# Fitting a nanobody to a CARDB domain

The site on this CARDB domain-containing protein from Katanobacteria poses a mixed chemical problem. Tryptophan rings and aliphatic side chains lie among acidic groups and exposed strand backbone, so a binder has to cover greasy surface without stranding polar atoms that would otherwise bond to water.

Target sequence: MGQVLPTQFQGENASIPWVLSFTWATTVSSPTSVTAYKNGSDVSSTVLSGSNSVSGTNLTLKNLGSTTGGELYIIDIVVAVDGVTDEWWLPVQVLKETTGKTT

Starting nanobody (VHH): QVQLVESGGGSVQAGGSLRLSCAASGRSLSDFVNAWFRQAPGKERENVAVIRRRSGRTYYAESVKGRFTISRDNAKNTVYLQMNSLKPEDTAVYYCAAHGPTIKSPYGVYPDDYWGQGTQVTVSS

This is the structural model for those sequences.
């Protein structure tokens, strides 16, 4: 079971490339997998776009977007850091964006 | 959200031993990569020992292999550094650390990395 990271927030109309930065590490490999879940269901093909990338010890994830406001998404990240594969869960609470829609 | 408190530092003659403790409050240390660092006057901080969060696998700097042992007691939420056969070159402030990834986005930077205040170790000839 992966370590649950602090919950992050984004607007429903945003497309965000969340970054995990392992400032204390020497190496970060390309992730084994990055999967998005909503209510336990794999919704990766709907909400993840682009590609994962590694620069130094920064892992930039596929953009999280095309989400529904009010929903909680769990990004499950499996990646080797300093040669050891670990799993992290990044919860992202998506907020309803009302700007320009309140009237 | 995590506080780390080191103890067990002090003065000892070359060849002696010390055991450092790093007690954590808040979250379990087994959820982090735990490490000991040291910094001598005029030198950069260096990693001396690491214990991995899930496997418990350990790693040591070459200068301390065979003399230092890192361990973790999950019931006491404490990481230890047993230092044997101490040399004057081991004189430094020793810091414990608990490492998680920093989360970055256009909204900001959210560190998940914690350090103690350090404990002085002095080894005399």
């Amino acid at each position: 079971m992966g370590q649950v990271l602090p919950t992050q927030f984004q607007g429903e109309n945003a497309s965000i490339p969340w970054v995990l930065s392992f400032t204390w590490a020497t190496t970060v490999s390309s992730p084994t997998s990055v999967t998005a879940y909503k209510n336990g269901s794999d919704v990766s093909s709907t909400v993840l776009s682009g590609s994962n990338s590694v620069s130094g010890t920064n892992l930039t994830l596929k953009n999280l977007g095309s989400t529904t406001g009010g929903e909680l998404y769990i990004i499950d990240i499996v990646v080797a850091v300093d040669g050891v594969t670990d799993e992290w869960w990044l919860p992202v609470q998506v907020l309803k964006e009302t700007t320009g829609k309140t009237t | 959200q995590v506080q780390l408190v080191e103890s067990g530092g002090g003065s000892v003659q070359a060849g002696g031993s010390l055991r450092l403790s790093c007690a954590a409050s808040g979250r379990s240390l087994s959820d982090f990569v735990n490490a000991w660092f040291r910094q001598a006057p005029g030198k950069e901080r260096e990693n001396v020992a690491v214990i991995r969060r899930r496997s418990g696998r350990t790693y040591y700097a070459e200068s301390v292999k065979g003399r230092f042992t890192i361990s973790r007691d999950n019931a006491k939420n404490t990481v230890y550094l047993q230092m044997n056969s101490l040399k004057p070159e081991d004189t430094a402030v020793y810091y414990c650390a608990a490492h998680g990834p920093t989360i970055k986005s256009p909204y900001g930077v959210y560190p998940d990395d914690y350090w103690g205040q350090g404990t002085q170790v002095t080894v005399s000839s």

Every structure was a computer model, and gains and losses in binding came from calculation, not experiment. Residues are numbered sequentially along each chain, not by an antibody scheme. All mutations were in the nanobody, and each design was compared with the baseline, the best design up to that point. Mutations were carried forward only when they produced a new baseline.

## p.Gly100Met

Gly100, in CDR3, made a backbone hydrogen bond to target Trp24. The methionine variant was predicted to perform worse than the baseline. Met100 packed against target Gln3, but the hydrogen bond disappeared. Although other nanobody residues picked up contacts with Trp24, making room for a side chain probably disturbed the backbone's fit.

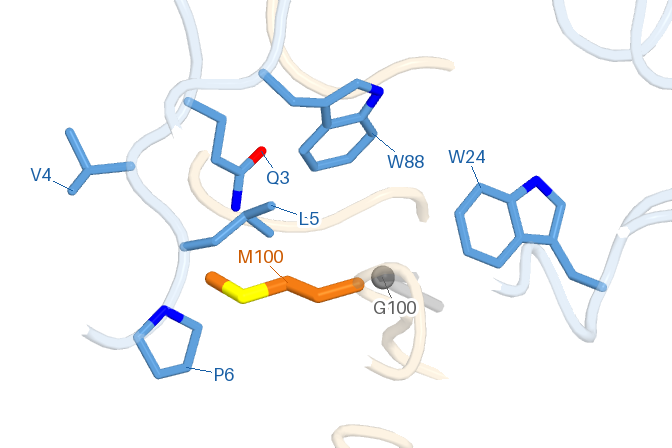
Position 100 in p.Gly100Met near target Gln3 and Trp24, with the old side chain gray, the new one orange and target residues blue. Each close-up shows one of several predicted models, with close polar atoms joined by dashes; the description keeps to bonds found in a majority of the models.

## p.Ser105Trp

Ser105, further along CDR3, rested against target Trp18. Adopting tryptophan here was expected to loosen the hold on the target greatly. No reliable binding pose emerged. Aromatic rings can stack well, but this position may have lacked room for an indole.

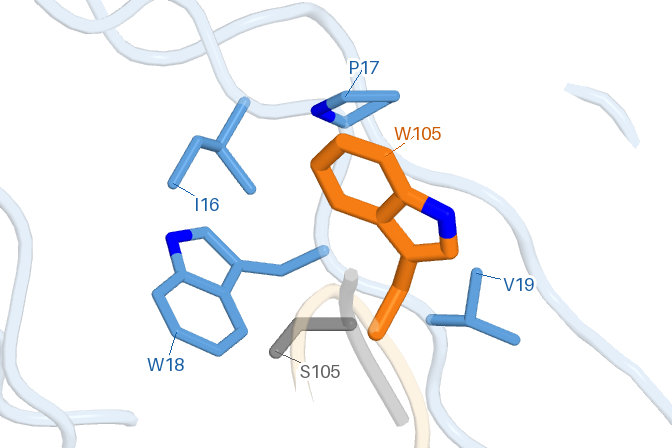
The p.Ser105Trp mutation beside target Ile16, Pro17, Trp18 and Val19.

## p.Ser105Phe

Phenylalanine put a smaller ring in place of the same serine beside target Trp18. Against the baseline, it lost heavily on predicted affinity. The complex again could not be modelled confidently, suggesting a need for a small side chain or for serine's hydroxyl.

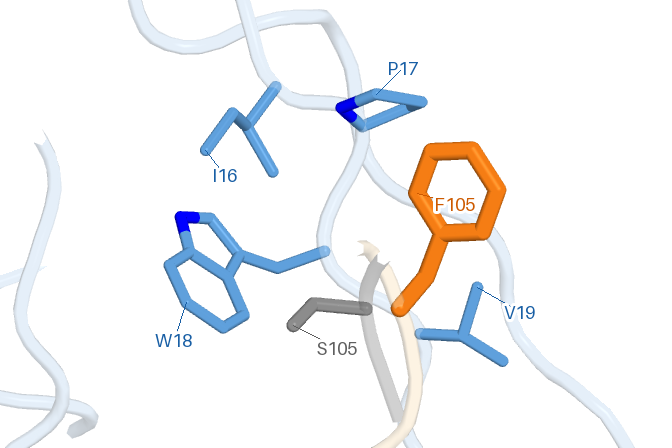
The p.Ser105Phe mutation near target Trp18 and Val19.

## p.Pro101Tyr

Pro101 of CDR3 nestled among target Leu5, Phe22 and Trp88. With tyrosine, computed affinity fell. The pose was uncertain, but tyrosine is both bulkier and freer in its backbone than proline, and either property could have spoiled the fit.

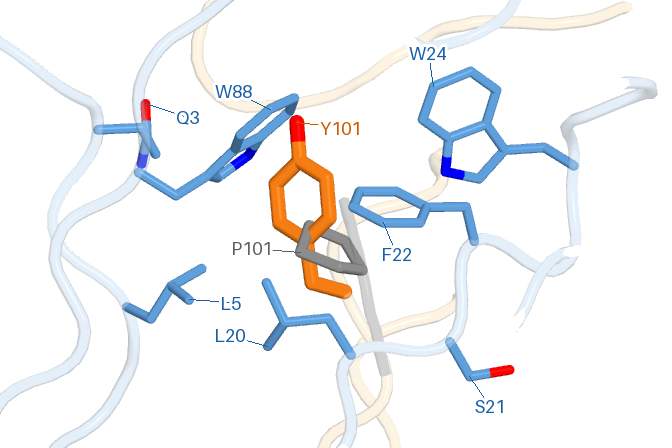
The p.Pro101Tyr mutation amid target Leu5, Phe22 and Trp88.

## p.Ile103Thr + p.Lys104Tyr + p.Tyr107Arg

In CDR3, Ile103 touched target Leu5, Gln8, Trp18 and Leu90. Lys104 paired its backbone with target Val19 and leaned on Val19 and Ser21, while Tyr107 covered target Gln10, Ile16 and Trp18. The combination was predicted to bind much more weakly. It yielded no trustworthy pose. Lost nonpolar packing around Trp18 was a plausible cause, though no single mutation could be blamed.

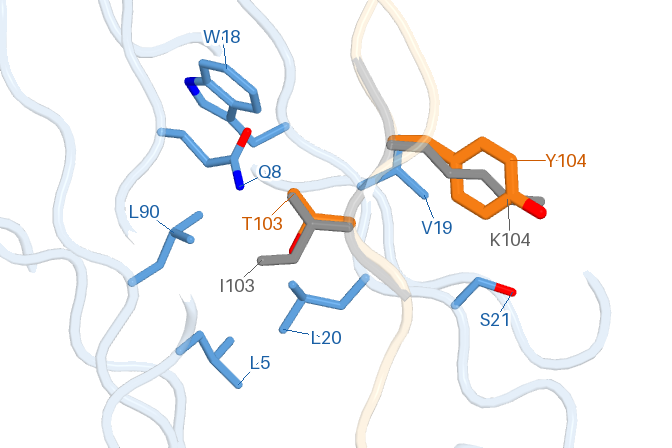
The p.Ile103Thr and p.Lys104Tyr mutations near target Leu5, Gln8, Trp18 and Val19.

## p.Gly100Glu

Glutamate replaced the glycine whose backbone bonded to target Trp24. Predicted affinity sank far below the baseline, and the binding geometry was left unresolved. As with methionine, the added side chain may have been hard to accommodate, now with the extra cost of shielding a charge from water.

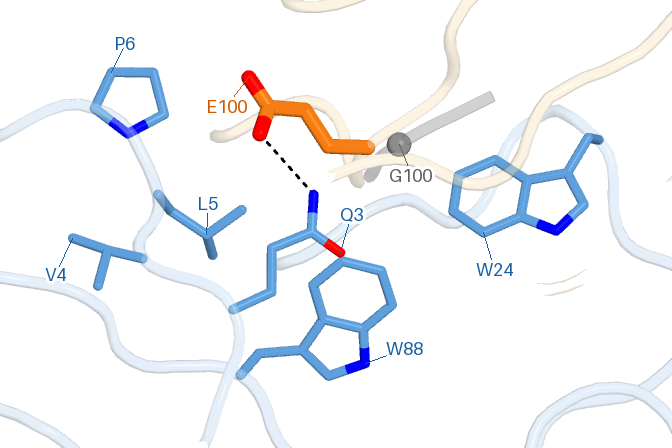
The p.Gly100Glu mutation near target Gln3, Leu5, Trp24 and Trp88.

## p.Arg52Phe + p.Lys104Gly + p.Tyr107Arg

Arg52, in CDR2, touched target Val84 and hydrogen-bonded to the backbone of target Val81. Lys104 lay along target Val19 and Ser21, and Tyr107 against target Gln10, Ile16 and Trp18. In the calculations, this variant performed far worse than the baseline. No dependable pose was found. Glycine may have loosened the backbone pairing and arginine may have covered Trp18 poorly, but their effects could not be separated from that of Phe52.

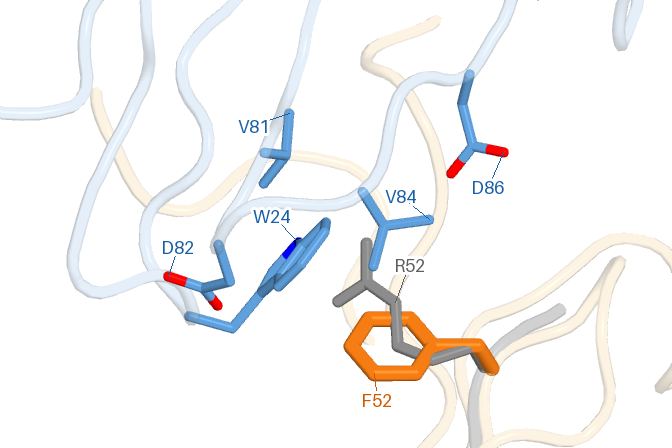
The p.Arg52Phe mutation laid onto the earlier design's pose, near target Val81, Val84 and Asp86.

## p.Arg53His + p.His99Glu + p.Gly100Phe

Arg53 of CDR2 formed a salt bridge with target Asp86, while His99 and Gly100 of CDR3 both engaged target Trp24. With these mutations adopted, the target was expected to be held more weakly. The model offered no firm placement. Crowding at position 100 would fit the earlier results, though the altered charges could also have contributed.

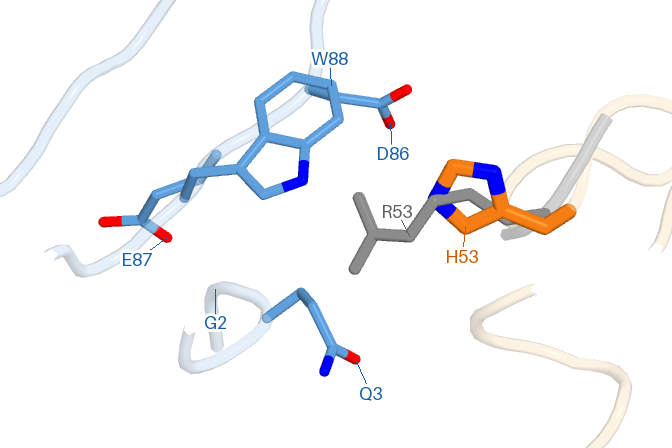
The p.Arg53His mutation laid onto the earlier design's pose, near target Gln3, Asp86 and Glu87.

## p.Arg54Asn

Arg54, in CDR2, hydrogen-bonded to the backbone of target Met1. Asparagine roughly tied with the baseline on predicted affinity and was not kept. Asn54 bonded to target Asp86 instead, and nanobody Arg57 gained contact with target Val84. One polar interaction had apparently substituted for another.

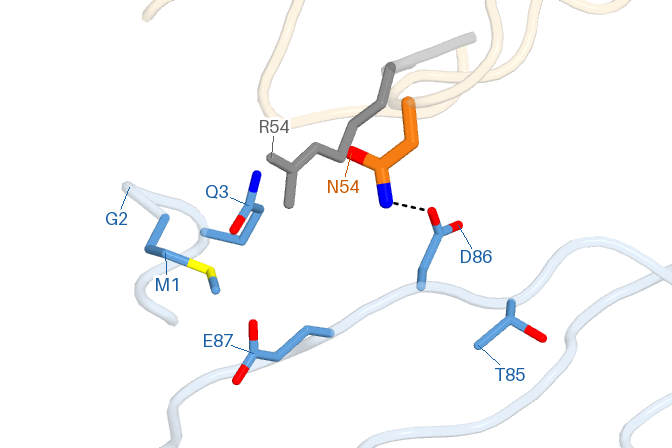
The p.Arg54Asn mutation near target Met1, Asp86 and Glu87.

## p.His99Leu

His99 packed against the side of target Trp24. With leucine, computed affinity rose, and this design became the baseline. Leu99 kept that contact, plausibly covering the indole without burying histidine's polar nitrogens. Elsewhere, nanobody Arg53 reached the backbone of target Met1 and Ile103 reached target Pro6, while nanobody Asp31 left target Gln3.

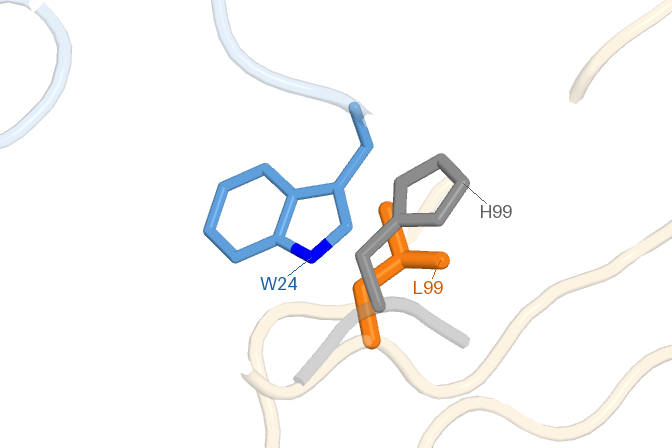
The p.His99Leu mutation beside target Trp24.

## p.Pro101Asn

In the new baseline, Pro101 touched target Leu5, Leu20, Phe22 and Trp88. The asparagine variant was expected to show weaker binding. Asn101 retained those neighbors except Leu20, while nanobody Ile103 lost target Leu5 and Pro6. Despite new contacts elsewhere, a polar amide seemed a poor substitute for a rigid, nonpolar ring.

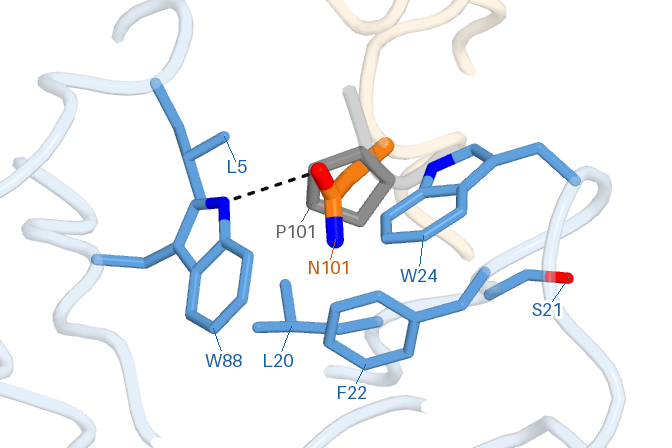
The p.Pro101Asn mutation among target Leu5, Leu20, Phe22 and Trp88.

## p.Ile103Asn

Ile103 spanned target Leu5, Pro6, Gln8, Trp18 and Leu90. With asparagine, modelled affinity dropped far below the baseline, and no convincing pose remained. Because the two residues are similar in size, the result pointed to a need for hydrophobic character here.

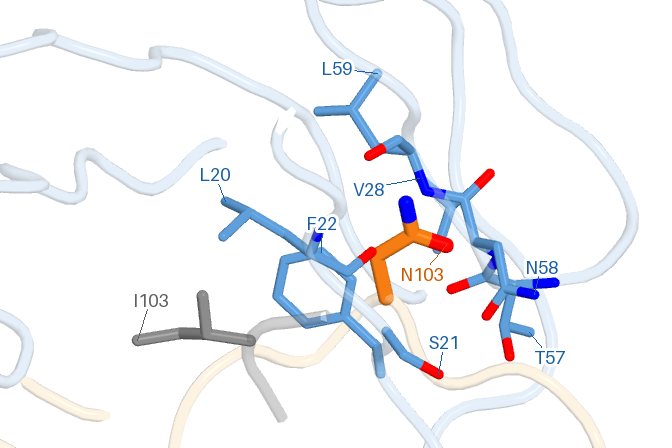
The p.Ile103Asn mutation laid onto the earlier design's pose, with target Leu20, Ser21, Phe22 and Asn58.

## p.Arg54Thr + p.Arg57Met + p.Ser105Leu

Arg54 now touched target Asp86 and formed a salt bridge with target Glu87. Arg57, also in CDR2, grazed target Gly83 and Val84, and Ser105 met target Trp18. This variant was predicted to perform far worse than the baseline. Its placement was unreliable. Enlarging Ser105 echoed the aromatic substitutions, but removing positive charge near the target's acids may also have mattered.

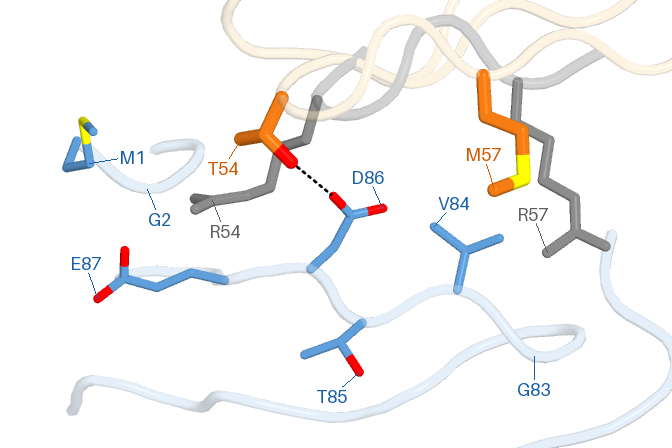
The p.Arg54Thr and p.Arg57Met mutations near target Val84, Asp86 and Glu87.

## p.Ser55Ala

Ser55, in CDR2, only brushed target Val84. Adopting alanine was predicted to tighten the hold on the target, so it joined Leu99 in the baseline. Ala55 made no persistent target contact, but nanobody Arg53 gained a salt bridge with target Asp86 and a hydrogen bond to the backbone of target Glu87. The benefit was presumably indirect, through the loop's shape.

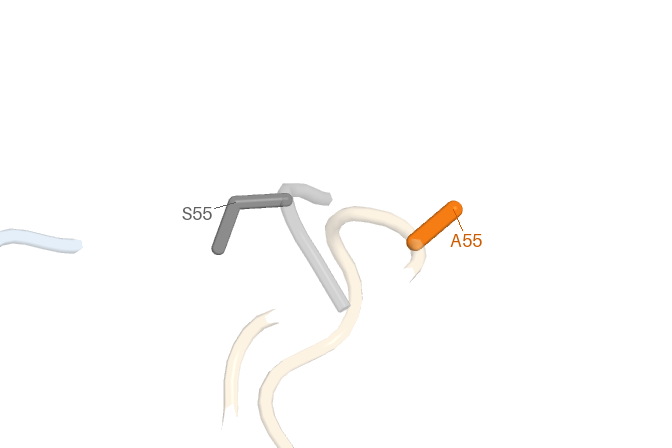
The p.Ser55Ala mutation, with the old binder laid onto the new pose and no target residue close enough to draw.

## p.Arg52Tyr + p.Arg53Ser + p.Arg54Gly

Arg52 packed against target Val84. Arg53 touched target Gly2 and Gln3, bonded to the backbones of target Met1 and Glu87, and paired with target Asp86. Arg54 had no lasting target contact. Against the baseline, this design won by a wide margin on predicted affinity, and all three mutations were carried forward.

Tyr52 stayed on Val84, Ser53 retained Gln3, and Gly54 skimmed Asp86. In CDR1, Arg27 gained target Pro6, and Asp31 packed against target Val4 and bonded to its backbone. Nanobody Phe32 and Leu99 lost contacts with Gln3. Removing a bulky, mutually repelling run of arginines may have let the loops settle better, outweighing the lost salt bridge, but no mutation could be credited alone.

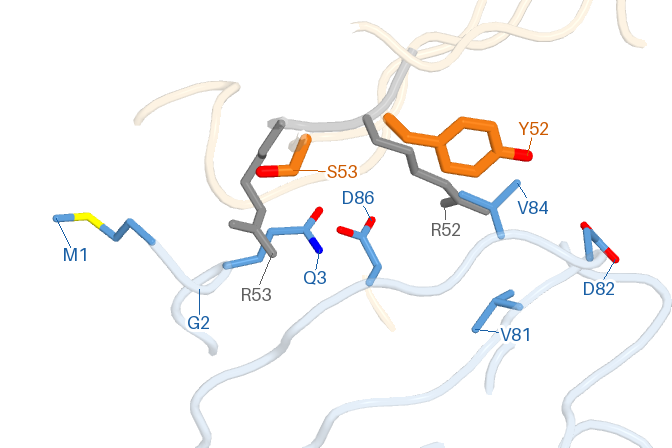
The p.Arg52Tyr and p.Arg53Ser mutations near target Gln3, Val84 and Asp86.

## p.Asp113Thr

Asp113, late in CDR3, made only glancing contact with target Trp24. With threonine, computed affinity stayed about where it was, and the baseline stood. Thr113 remained equally peripheral, which probably explained the indifference, although nanobody Tyr110 gained contact with target Pro6.

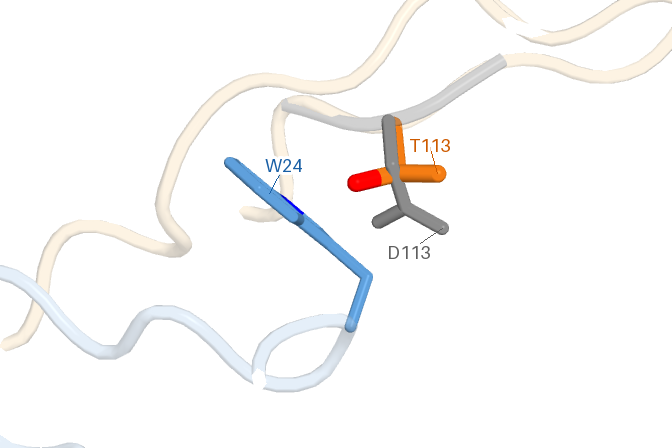
The p.Asp113Thr mutation near target Trp24.

## p.Leu99Ile

Leu99 lay against target Trp24. Its isomer isoleucine was expected to give much weaker binding than the baseline. Ile99 still touched Trp24, and nanobody Pro101 and Pro106 gained contacts, but the backbone hydrogen bond from neighboring Gly100 to Trp24 vanished. Isoleucine branches closer to the main chain and may have distorted it, so hydrophobicity alone seemed insufficient.

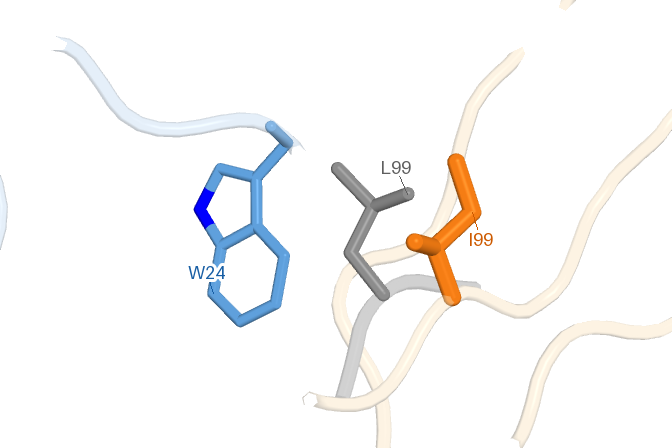
The p.Leu99Ile mutation beside target Trp24.

## The resulting design

The best design carried p.Arg52Tyr + p.Arg53Ser + p.Arg54Gly + p.Ser55Ala + p.His99Leu. Its interface was modelled with confidence, and it was predicted to bind far better than the starting nanobody.

Final sequence: QVQLVESGGGSVQAGGSLRLSCAASGRSLSDFVNAWFRQAPGKERENVAVIYSGAGRTYYAESVKGRFTISRDNAKNTVYLQMNSLKPEDTAVYYCAALGPTIKSPYGVYPDDYWGQGTQVTVSS

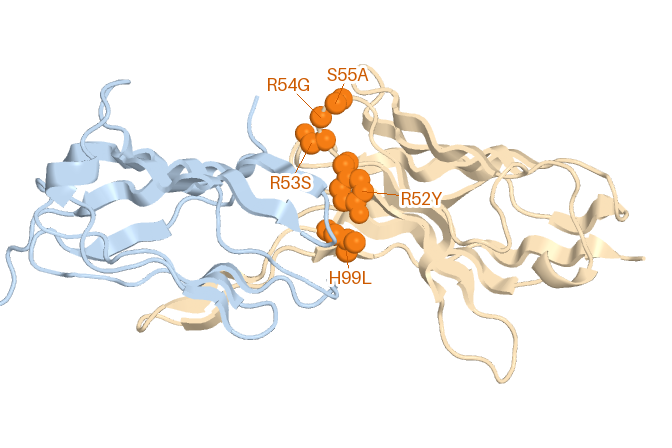
The final complex, with the target pale blue, the nanobody pale orange and side chains that differ from the start shown as orange spheres.

## What this target wants

The predictions favored a closely fitted CDR3: leucine at 99 and glycine at 100 against target Trp24, proline at 101 among target Leu5, Leu20, Phe22 and Trp88, and hydrophobic isoleucine at 103 with small serine at 105 against target Trp18. Nanobody Thr102 and Lys104 paired their backbones with target Ser21 and Val19, and Tyr107 covered target Ile16 and Trp18, although these positions were never varied alone.

In CDR2, the models preferred alanine at 55 and, as a group, tyrosine at 52 on target Val84 followed by small residues at 53 and 54. In the final complex, nanobody Arg57 supplied the salt bridge to target Asp86, while Arg27 and Asp31 bonded to the backbone of target Val4.

The predictions argued against adding a side chain at 100, bulky rings at 101 or 105, polar amides at 101 or 103, and branching next to the backbone at 99.